The target is a bacterial B3/B4 tRNA-binding domain-containing protein.

Target sequence: MPEHAPILPVIAAEVAALAPGFRALSLTVEAAPIVRPEIAGRAVERACQALARGEPDWAEAHLAAWAEAFRRFGAKPQRTPCSAEALRKRALRDGGLPSIDPVVDLYNAISVQFAIPVGGENLAAYAGPPRLVVADGSETFDTLKNGEALDESPDPGEVVWRDDLGVTCRRWNWRQGVRTRLDASARRMWFILESLPEMPLAALHEAGGLLLDELRLMMPGMRADSRLLCVATESADSV

Starting minibinder: MKKTLKELVKEGEKMLEKIGGFKMEEEDVEDLKELIEQAKNSETEDEKLAKEFSDFIDDMKELLKFLYGYVFD

Modelled complex:
């Protein structure tokens, strides 16, 4: 299999209509052994300290923009907030985040520090490229309830990430499925940092850079590729 | 989907009682009450309502976990 082969995630034009100016930073990582897991704990501490100081100054506007985008596709953001808002609320109340796994802890720390949704996926579990689309309600979403595999469907009009097999994250970035979750054995990882224009573009690049820098410290020998995704549709002939 | 409307009503009423101990948005409390009432009044097993109610309960479970660290049974 080719090493460092980039993936080409797709953002559907309908998503751009719901969230004008949406862009994402796509990071593909070939993992290496973790030799410095403590990097993650330091990142969480740094993120929580910045949060406690009220940083970044654009965070409130950015998270409000996410809440509005969620309302536009029919979600209730007080019930199903974007992942960054959920993490920041928990971190502010607790002064920290629960430790899950060094890679997950690290990208959650970046999410808290920059007020930006960050997801991480096991790319080897994907069938075809990741796609951010508006669901029609016929799709399947793999989940577990009480330890049992269960299929459910998104609502029509819901923004979801998906692959060729089905939905990988419901309500944009709020509820990740089971099939594509990162676990300790993941060798190809995909990270997606999702931003709206209320976050400065330079800050998006800074967040991605910091995530990659700290992943490299944690996993010497990893390889990575980074790609900015913008929905710049000029297509008149789609459909 | 595994749960019947009768099972969802039971779970929803349990949740309604439990969330009284938390600061929840009024809209979410009212939506829960409405779903319970709709499910109680359904004369047949309405698959669309059952999915909607089941999704609501799952969302509320995640929200309680995120906001309060509470794992709803």
């Amino acid at each position: 299999m080719p090493e460092h082969a980039p993936i080409l995630p797709v953002i559907a034009a309908e998503v751009a209509a719901l969230a004008p100016g949406f862009r994402a930073l796509s990071l593909t990582v070939e993992a290496a052994p973790i030799v410095r897991p403590e990097i993650a704990g330091r990142a969480v501490e740094r993120a929580c300290q910045a949060l406690a100081r009220g940083e970044p100054d654009w965070a409130e506007a950015h998270l409000a923009a996410w809440a509005e985008a969620f309302r536009r596709f029919g979600a209730k953001p007080q019930r199903t907030p974007c992942s960054a808002e959920a993490l920041r609320k928990r971190a502010l109340r607790d002064g920290g985040l629960p430790s899950i796994d060094p890679v997950v802890d690290l990208y959650n720390a970046i999410s808290v520090q920059f007020a930006i949704p960050v997801g991480g996926e096991n790319l080897a579990a994907y069938a075809g490229p990741p796609r951010l689309v508006v669901a029609d309600g016929s799709e399947t979403f793999d989940t577990l309830k009480n330890g049992e595999a269960l299929d459910e469907s998104p609502d029509p009009g819901e923004v979801v990430w998906r692959d060729d097999l089905g939905v990988t994250c419901r309500r944009w970035n709020w509820r990740q499925g089971v099939r594509t979750r990162l676990d300790a054995s993941a060798r190809r990882m995909w990270f997606i940092l999702e931003s709206l224009p209320e976050m400065p573009l330079a800050a998006l690049h800074e967040a991605g850079g910091l995530l990659l820098d700290e992943l490299r410290l944690m996993m010497p020998g990893m390889r990575a590729d980074s790609r900015l995704l913008c929905v710049a549709t000029e297509s008149a002939d789609s459909v | 989907m595994k749960k019947t409307l009768k099972e969802l009503v039971k779970e929803g009423e349990k949740m309604l009682e439990k969330i009284g101990g938390f600061k929840m948005e009024e809209e979410d409390v009212e939506d829960l009450k409405e779903l319970i009432e709709q499910a109680k009044n359904s004369e047949t097993e309405d698959e669309k309502l059952a999915k909607e109610f089941s999704d609501f309960i799952d969302d509320m479970k995640e929200l309680l976990k995120f906001l309060y660290g509470y794992v709803f049974d």

All structures and outcomes here are computed predictions, and none has been checked by experiment.

## Design 1: Asp28Trp and Asp55Asn

The predicted verdict on Asp28Trp in the binder's second helix, with Asp55Asn in its third, is weaker binding. Neither this variant nor the starting design can be placed reliably on the target, so contacts cannot explain the result. The starting design remains the current lead.

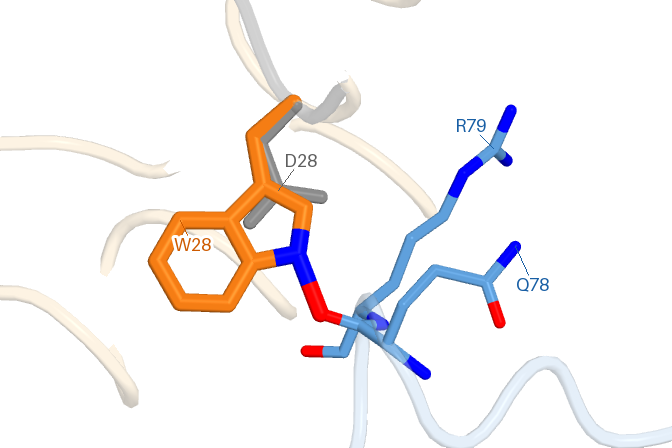
Asp28Trp near target Gln78 and Arg79, with the old binder overlaid on the new pose, the old side chain gray, the new one orange and target residues blue. Only one of the repeated predictions is pictured each time, with dashes for its possible hydrogen bonds; some don't hold up in repeat predictions, and the text doesn't count them.

## Design 2: Glu25Gln and Phe56Tyr

For Glu25Gln in a binder loop and Phe56Tyr in helix 3, the computed call is a loss. One removes a charge and the other adds a hydroxyl, but the placement is too uncertain to interpret either. Neither is kept.

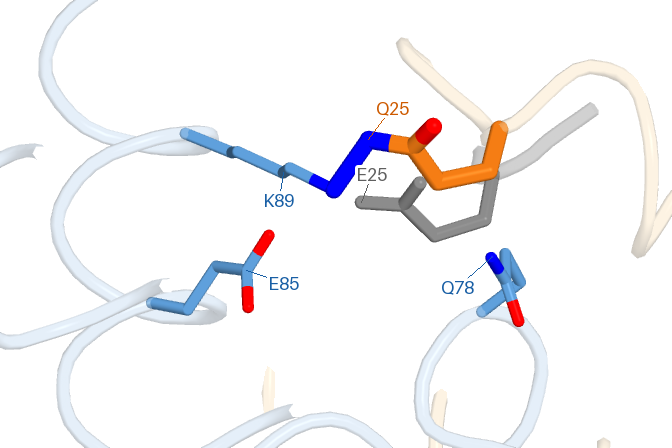
Glu25Gln near target Gln78, Glu85 and Lys89, with the old binder overlaid on the new pose.

## Design 3: Leu63Ile

The Leu63Ile variant's predicted affinity sinks below the current lead's. This helix 3 side chain stays hydrophobic while its branch moves closer to the backbone. Again there are no trustworthy contacts to explain the outcome, and the change is dropped.

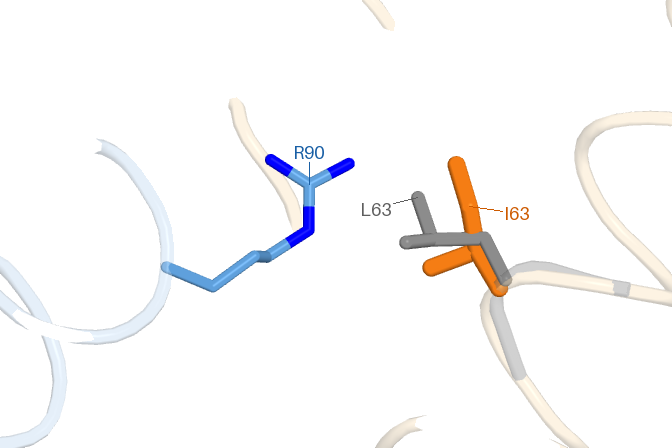
Leu63Ile near target Arg90, with the old binder overlaid on the new pose.

## Design 4: Asp28Glu and Asp55Lys

If we introduce Asp28Glu and Asp55Lys, we can expect looser binding. Lengthening one acid and reversing the other's charge still gives no dependable arrangement to inspect, and the starting design stands.

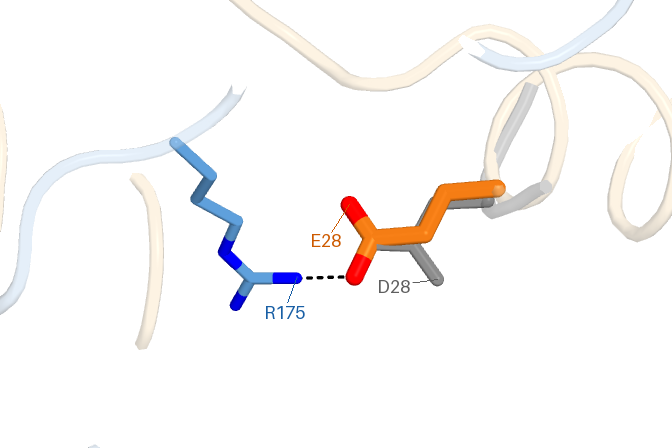
Asp28Glu near target Arg175, with the old binder overlaid on the new pose.

## Design 5: Asp28Asn

With Asp28Asn alone, the modelled verdict is improved binding. The binder now has a definite placement, in which its Asn28 rests against target Gln78 and hydrogen-bonds to that residue's backbone. Asparagine is about the size of aspartate but can donate a hydrogen bond, which plausibly explains the gain. This becomes the current lead.

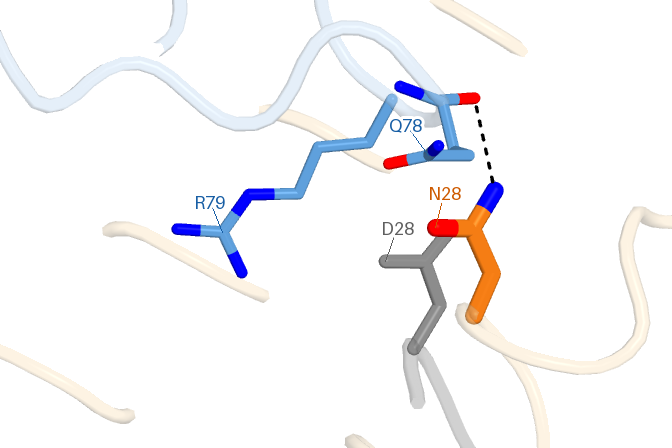
Asp28Asn beside target Gln78 and Arg79.

## Design 6: Phe56Ile and Asp59Asn

The binding call for Phe56Ile with Asp59Asn, both in helix 3, is a large predicted loss. In the current lead, binder Phe56 leans on target Arg79, while binder Asp59 touches target Arg79 and Thr80 and forms salt bridges with Arg79 and Arg171. Without the ring and the charge, the binder has no clear placement. Either change could be responsible, and both are discarded.

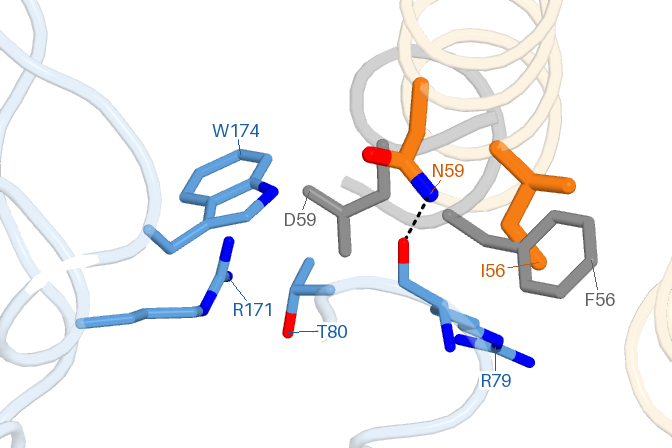
Asp59Asn and Phe56Ile with target Arg79, Thr80, Arg171 and Trp174.

## Design 7: Asp55Lys and Phe66Tyr

With Asp55Lys and Phe66Tyr in helix 3, computed affinity falls below the current lead's. Binder Asp55 sits near the like charge of target Asp155. Lysine makes that pairing a salt bridge, but brings its own positive charge close to target Arg171.

Binder Phe66 nestles against target Ala86, Leu87, Arg90 and Trp174. Tyrosine keeps the backbone hydrogen bond to Arg90 but loses the packing against Arg90 and Trp174. The hydroxyl may suit this largely nonpolar patch poorly, though the changes cannot be separated. Binder Met60 gains contact with target Arg79, but the pair is not kept.

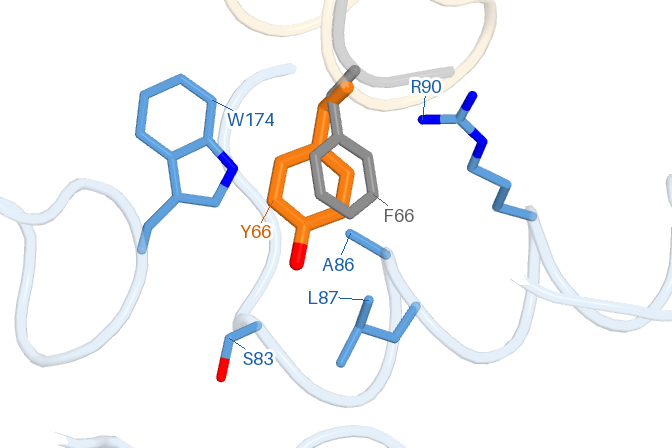
Phe66Tyr among target Ser83, Ala86, Leu87, Arg90 and Trp174.

## Design 8: Glu25Val and Leu63Ser

Introduce Glu25Val and Leu63Ser, and the prediction is much looser binding. In the current lead, binder Glu25 touches target Gln78 and pairs with target Lys89, while binder Leu63 lies against target Arg79. The variant cannot be positioned reliably, perhaps because a salt bridge and a hydrophobic contact go together. It is set aside.

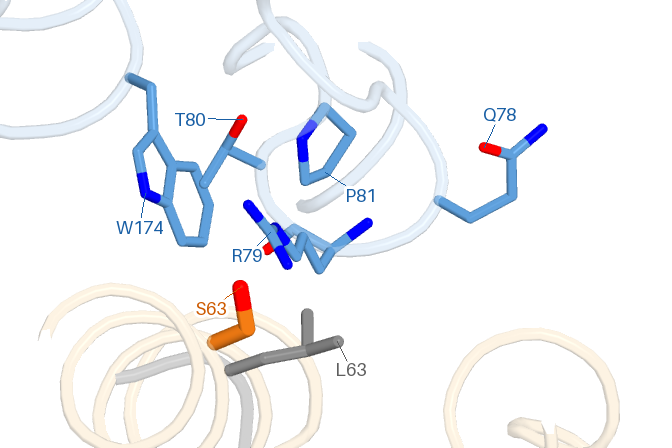
Leu63Ser near target Gln78, Arg79, Thr80, Pro81 and Trp174, with the variant overlaid on the earlier pose.

## Design 9: Asn28Ser

For Asn28Ser, the predicted verdict is worse binding. Serine only grazes target Gln78 and Arg79, and asparagine's hydrogen bond to the Gln78 backbone is gone. Serine can also donate a hydrogen bond, so its shorter reach is the likely problem. Asn28 stays.

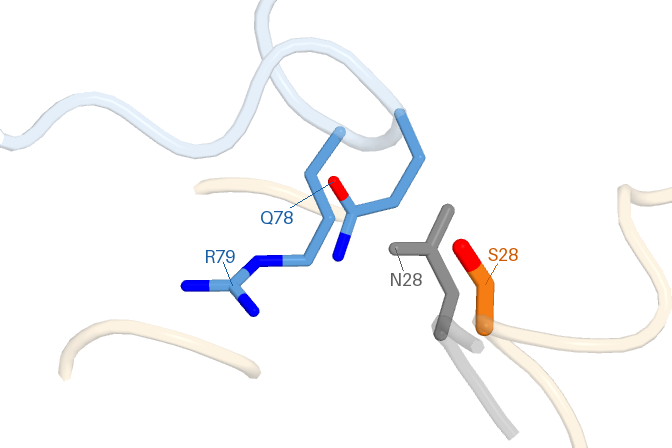
Asn28Ser beside target Gln78 and Arg79.

## Design 10: Asp55His and Glu62Trp

The modelled call on Asp55His with Glu62Trp, both in helix 3, is a loss. Histidine removes the like-charge pairing with target Asp155 but hardly reaches that residue. Tryptophan keeps the glutamate's contact with target Arg175 and adds target Trp174, while binder Phe66 loses its own contact with Trp174. The rings may be competing for one surface. Neither change is carried forward.

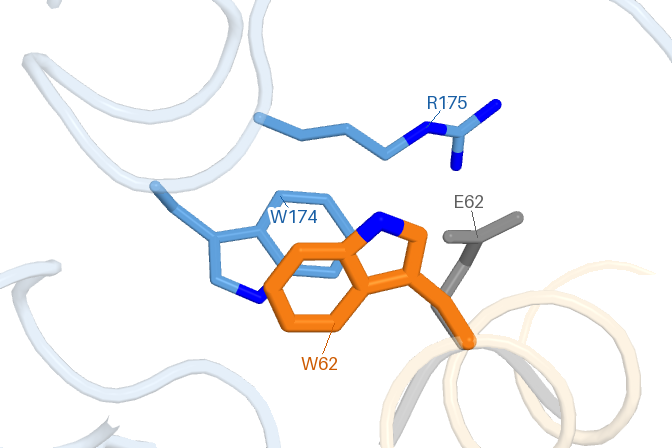
Glu62Trp beside target Trp174 and Arg175.

## Design 11: Asp31Glu and Leu67Met

With Asp31Glu in helix 2 and Leu67Met in helix 3, predicted affinity rises far above the current lead's. Binder Asp31 has no consistent partner, whereas the longer glutamate lies against target Lys76 and forms salt bridges with it and Arg79. Methionine retains leucine's backbone hydrogen bond to target Arg93 and adds packing against target Lys89 and Arg90.

Elsewhere, binder Met60 gains contact with target Arg79, and binder Leu63 with target Trp174. Extra reach plausibly helps at both changed positions, though their shares are unknown. This becomes the current lead.

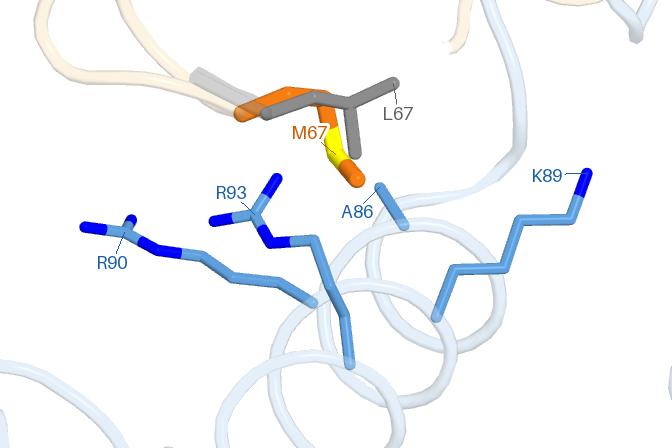
Leu67Met among target Ala86, Lys89, Arg90 and Arg93.

## Design 12: Asp59Lys and Tyr68Gln

If we make Asp59Lys and Tyr68Gln in helix 3, we should expect far looser binding. Lysine puts a positive charge where aspartate pairs with target Arg79 and Arg171, and glutamine removes a ring that rests on target Arg93. The placement becomes uncertain. Repulsion is a likely contributor, but the missing ring may matter too, and both changes are dropped.

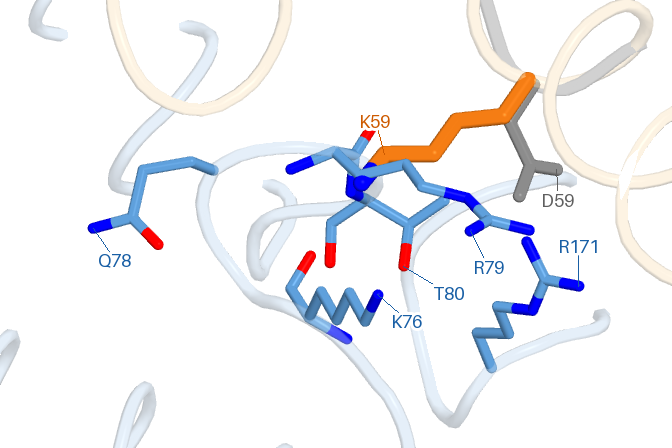
Asp59Lys near target Lys76, Gln78, Arg79, Thr80 and Arg171, with the variant overlaid on the earlier pose.

## Design 13: Phe22Asp and Gly69Asp

The computed verdict on the loop changes Phe22Asp and Gly69Asp is improved binding. Binder position 22 makes no lasting target contact before or after. Position 69, previously unengaged, now forms a salt bridge with target Arg90, and nearby binder Met67 gains contact with target Ala86. The bridge is the more visible explanation, although Asp22 could contribute indirectly. Both changes join the current lead.

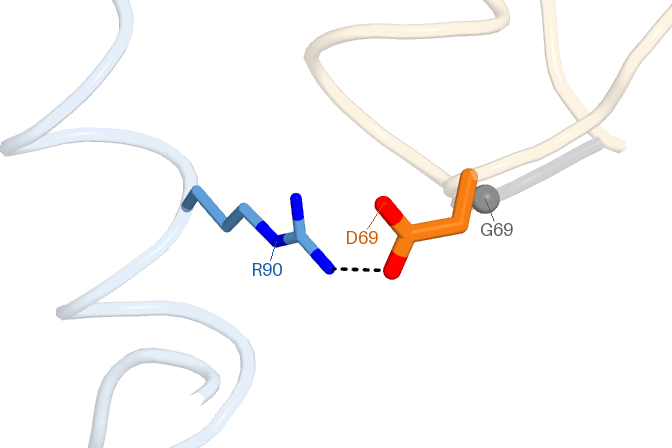
Gly69Asp beside target Arg90.

## Design 14: Leu63Ala and Met67Gly

For Leu63Ala with Met67Gly, the predicted call is a large loss. Alanine gives up leucine's contacts with target Arg79 and Trp174. Glycine merely brushes target Arg90, where methionine also engages Ala86, Lys89 and Arg93. The binder shifts, and its Phe66 comes away from target Ala86, Leu87 and Trp174. This suggests that the hydrophobic side chains of helix 3 seat as a group, though glycine may also weaken the helix. The current lead stands.

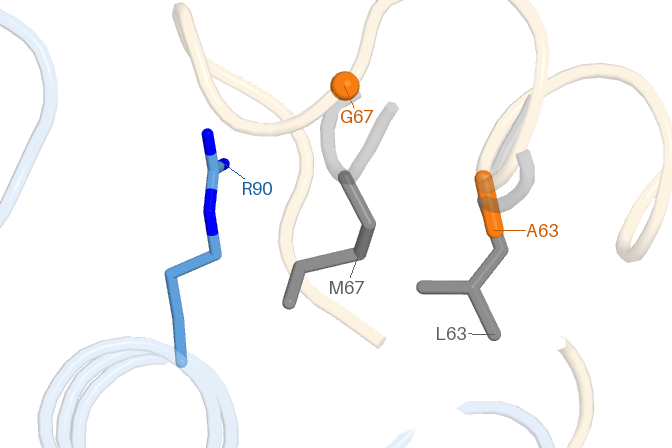
Met67Gly and Leu63Ala with target Arg90, the old binder overlaid on the new pose.

## Design 15: Asp59Tyr and Met60Gln

Modelled affinity drops below the current lead's with Asp59Tyr and Met60Gln in helix 3. Tyrosine touches target Arg79, Thr80, Arg171 and Trp174 and hydrogen-bonds to Arg171, and binder Leu63 picks up target Pro81. However, aspartate's salt bridges disappear, and glutamine only skims target Arg79, where methionine sits against it. The added packing apparently cannot repay those losses, and the pair is not kept.

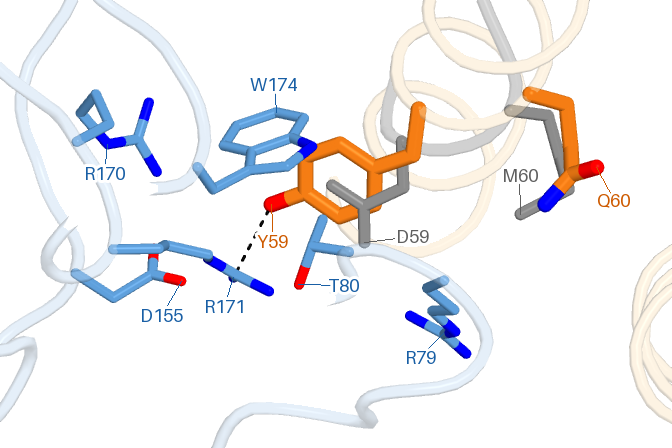
Asp59Tyr and Met60Gln with target Arg79, Thr80, Asp155, Arg170, Arg171 and Trp174.

## Design 16: Glu27Gln and Asp59Glu

Put Glu27Gln in helix 2 together with Asp59Glu, and expected binding holds about steady. Binder position 27 touches target Gln78 either way, and Glu59 preserves the salt bridges to target Arg79 and Arg171, suggesting that charge matters more than length there. Binder Asn28 gains contact with target Arg79, while binder Glu31 loses its bridge to target Lys76. The current lead is unchanged.

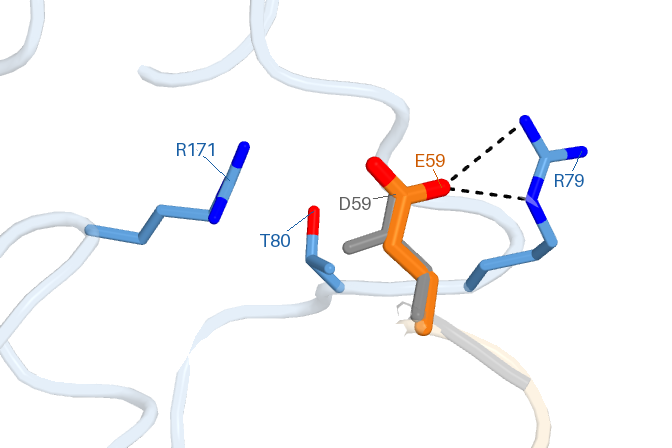
Asp59Glu beside target Arg79, Thr80 and Arg171.

## Design 17: Met67His

The predicted verdict on Met67His is much worse binding. Histidine still touches target Ala86 and Lys89 but loses the packing against Arg90, and the backbone hydrogen bond moves from target Arg93 to Arg90. Binder Met24 gains contact and a backbone hydrogen bond with target Lys89, while binder Glu31 loses its bridge to target Lys76. A rigid, polar ring probably follows this surface less well than a flexible, nonpolar chain. Met67 stays.

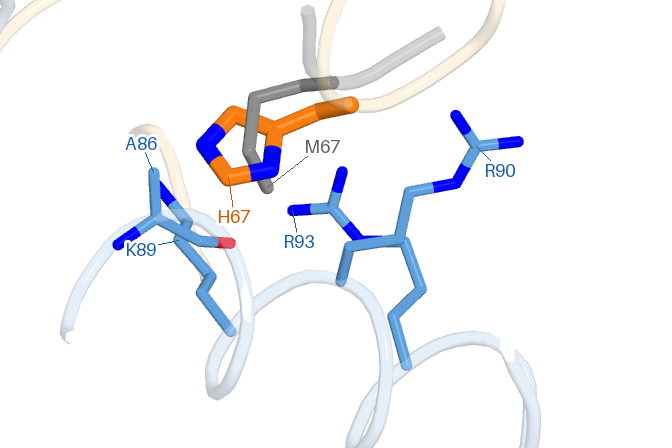
Met67His among target Ala86, Lys89, Arg90 and Arg93.

## What this target wants

The best design overall is design 13, carrying Phe22Asp, Asp28Asn, Asp31Glu, Leu67Met and Gly69Asp. It is predicted to bind far better than the start, through a confidently modelled interface.

Final sequence: MKKTLKELVKEGEKMLEKIGGDKMEEENVEELKELIEQAKNSETEDEKLAKEFSDFIDDMKELLKFMYDYVFD

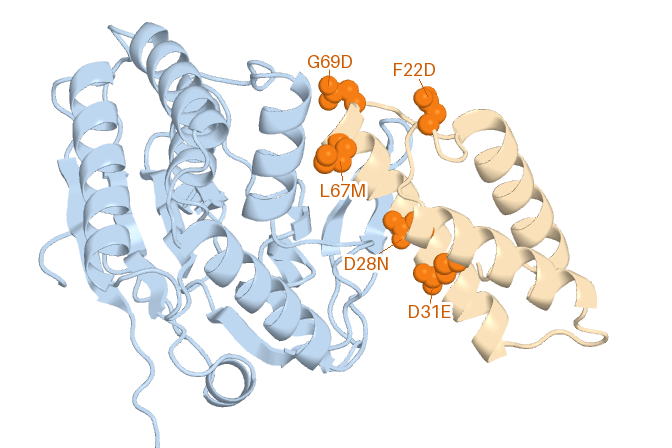
The final complex, with the target pale blue, the binder pale orange and side chains that differ from the start as orange spheres.

The predictions favor acids that can reach the target's basic side chains. Binder position 59 takes aspartate or glutamate against target Arg79 and Arg171, and binder Glu31 reaches target Lys76 and Arg79. The binder's Glu25, Glu62 and Asp69 pair with the target's Lys89, Arg175 and Arg90, respectively. At binder position 28, asparagine is the favored partner for the backbone of target Gln78.

They also favor a substantial hydrophobic face on helix 3. Binder Phe56, Met60 and Leu63 gather around target Arg79, and binder Phe66 covers target Ala86, Leu87 and Trp174. Binder Met67 lies along target Ala86, Lys89 and Arg90, with binder Tyr68 against target Arg93.

Single changes argue against serine at binder position 28 and histidine at 67, and, without a structural explanation, isoleucine at 63. Paired changes argue less directly against removing the acid at 25 or 59, shrinking the hydrophobic side chains, or placing tyrosine at 66 or tryptophan at 62. Replacing binder Asp55 looks tempting beside target Asp155, yet every design that does so, always with another change, is predicted to bind worse. Overall, the predictions favor adding reach and complementary charge while preserving the existing salt bridges and hydrophobic face.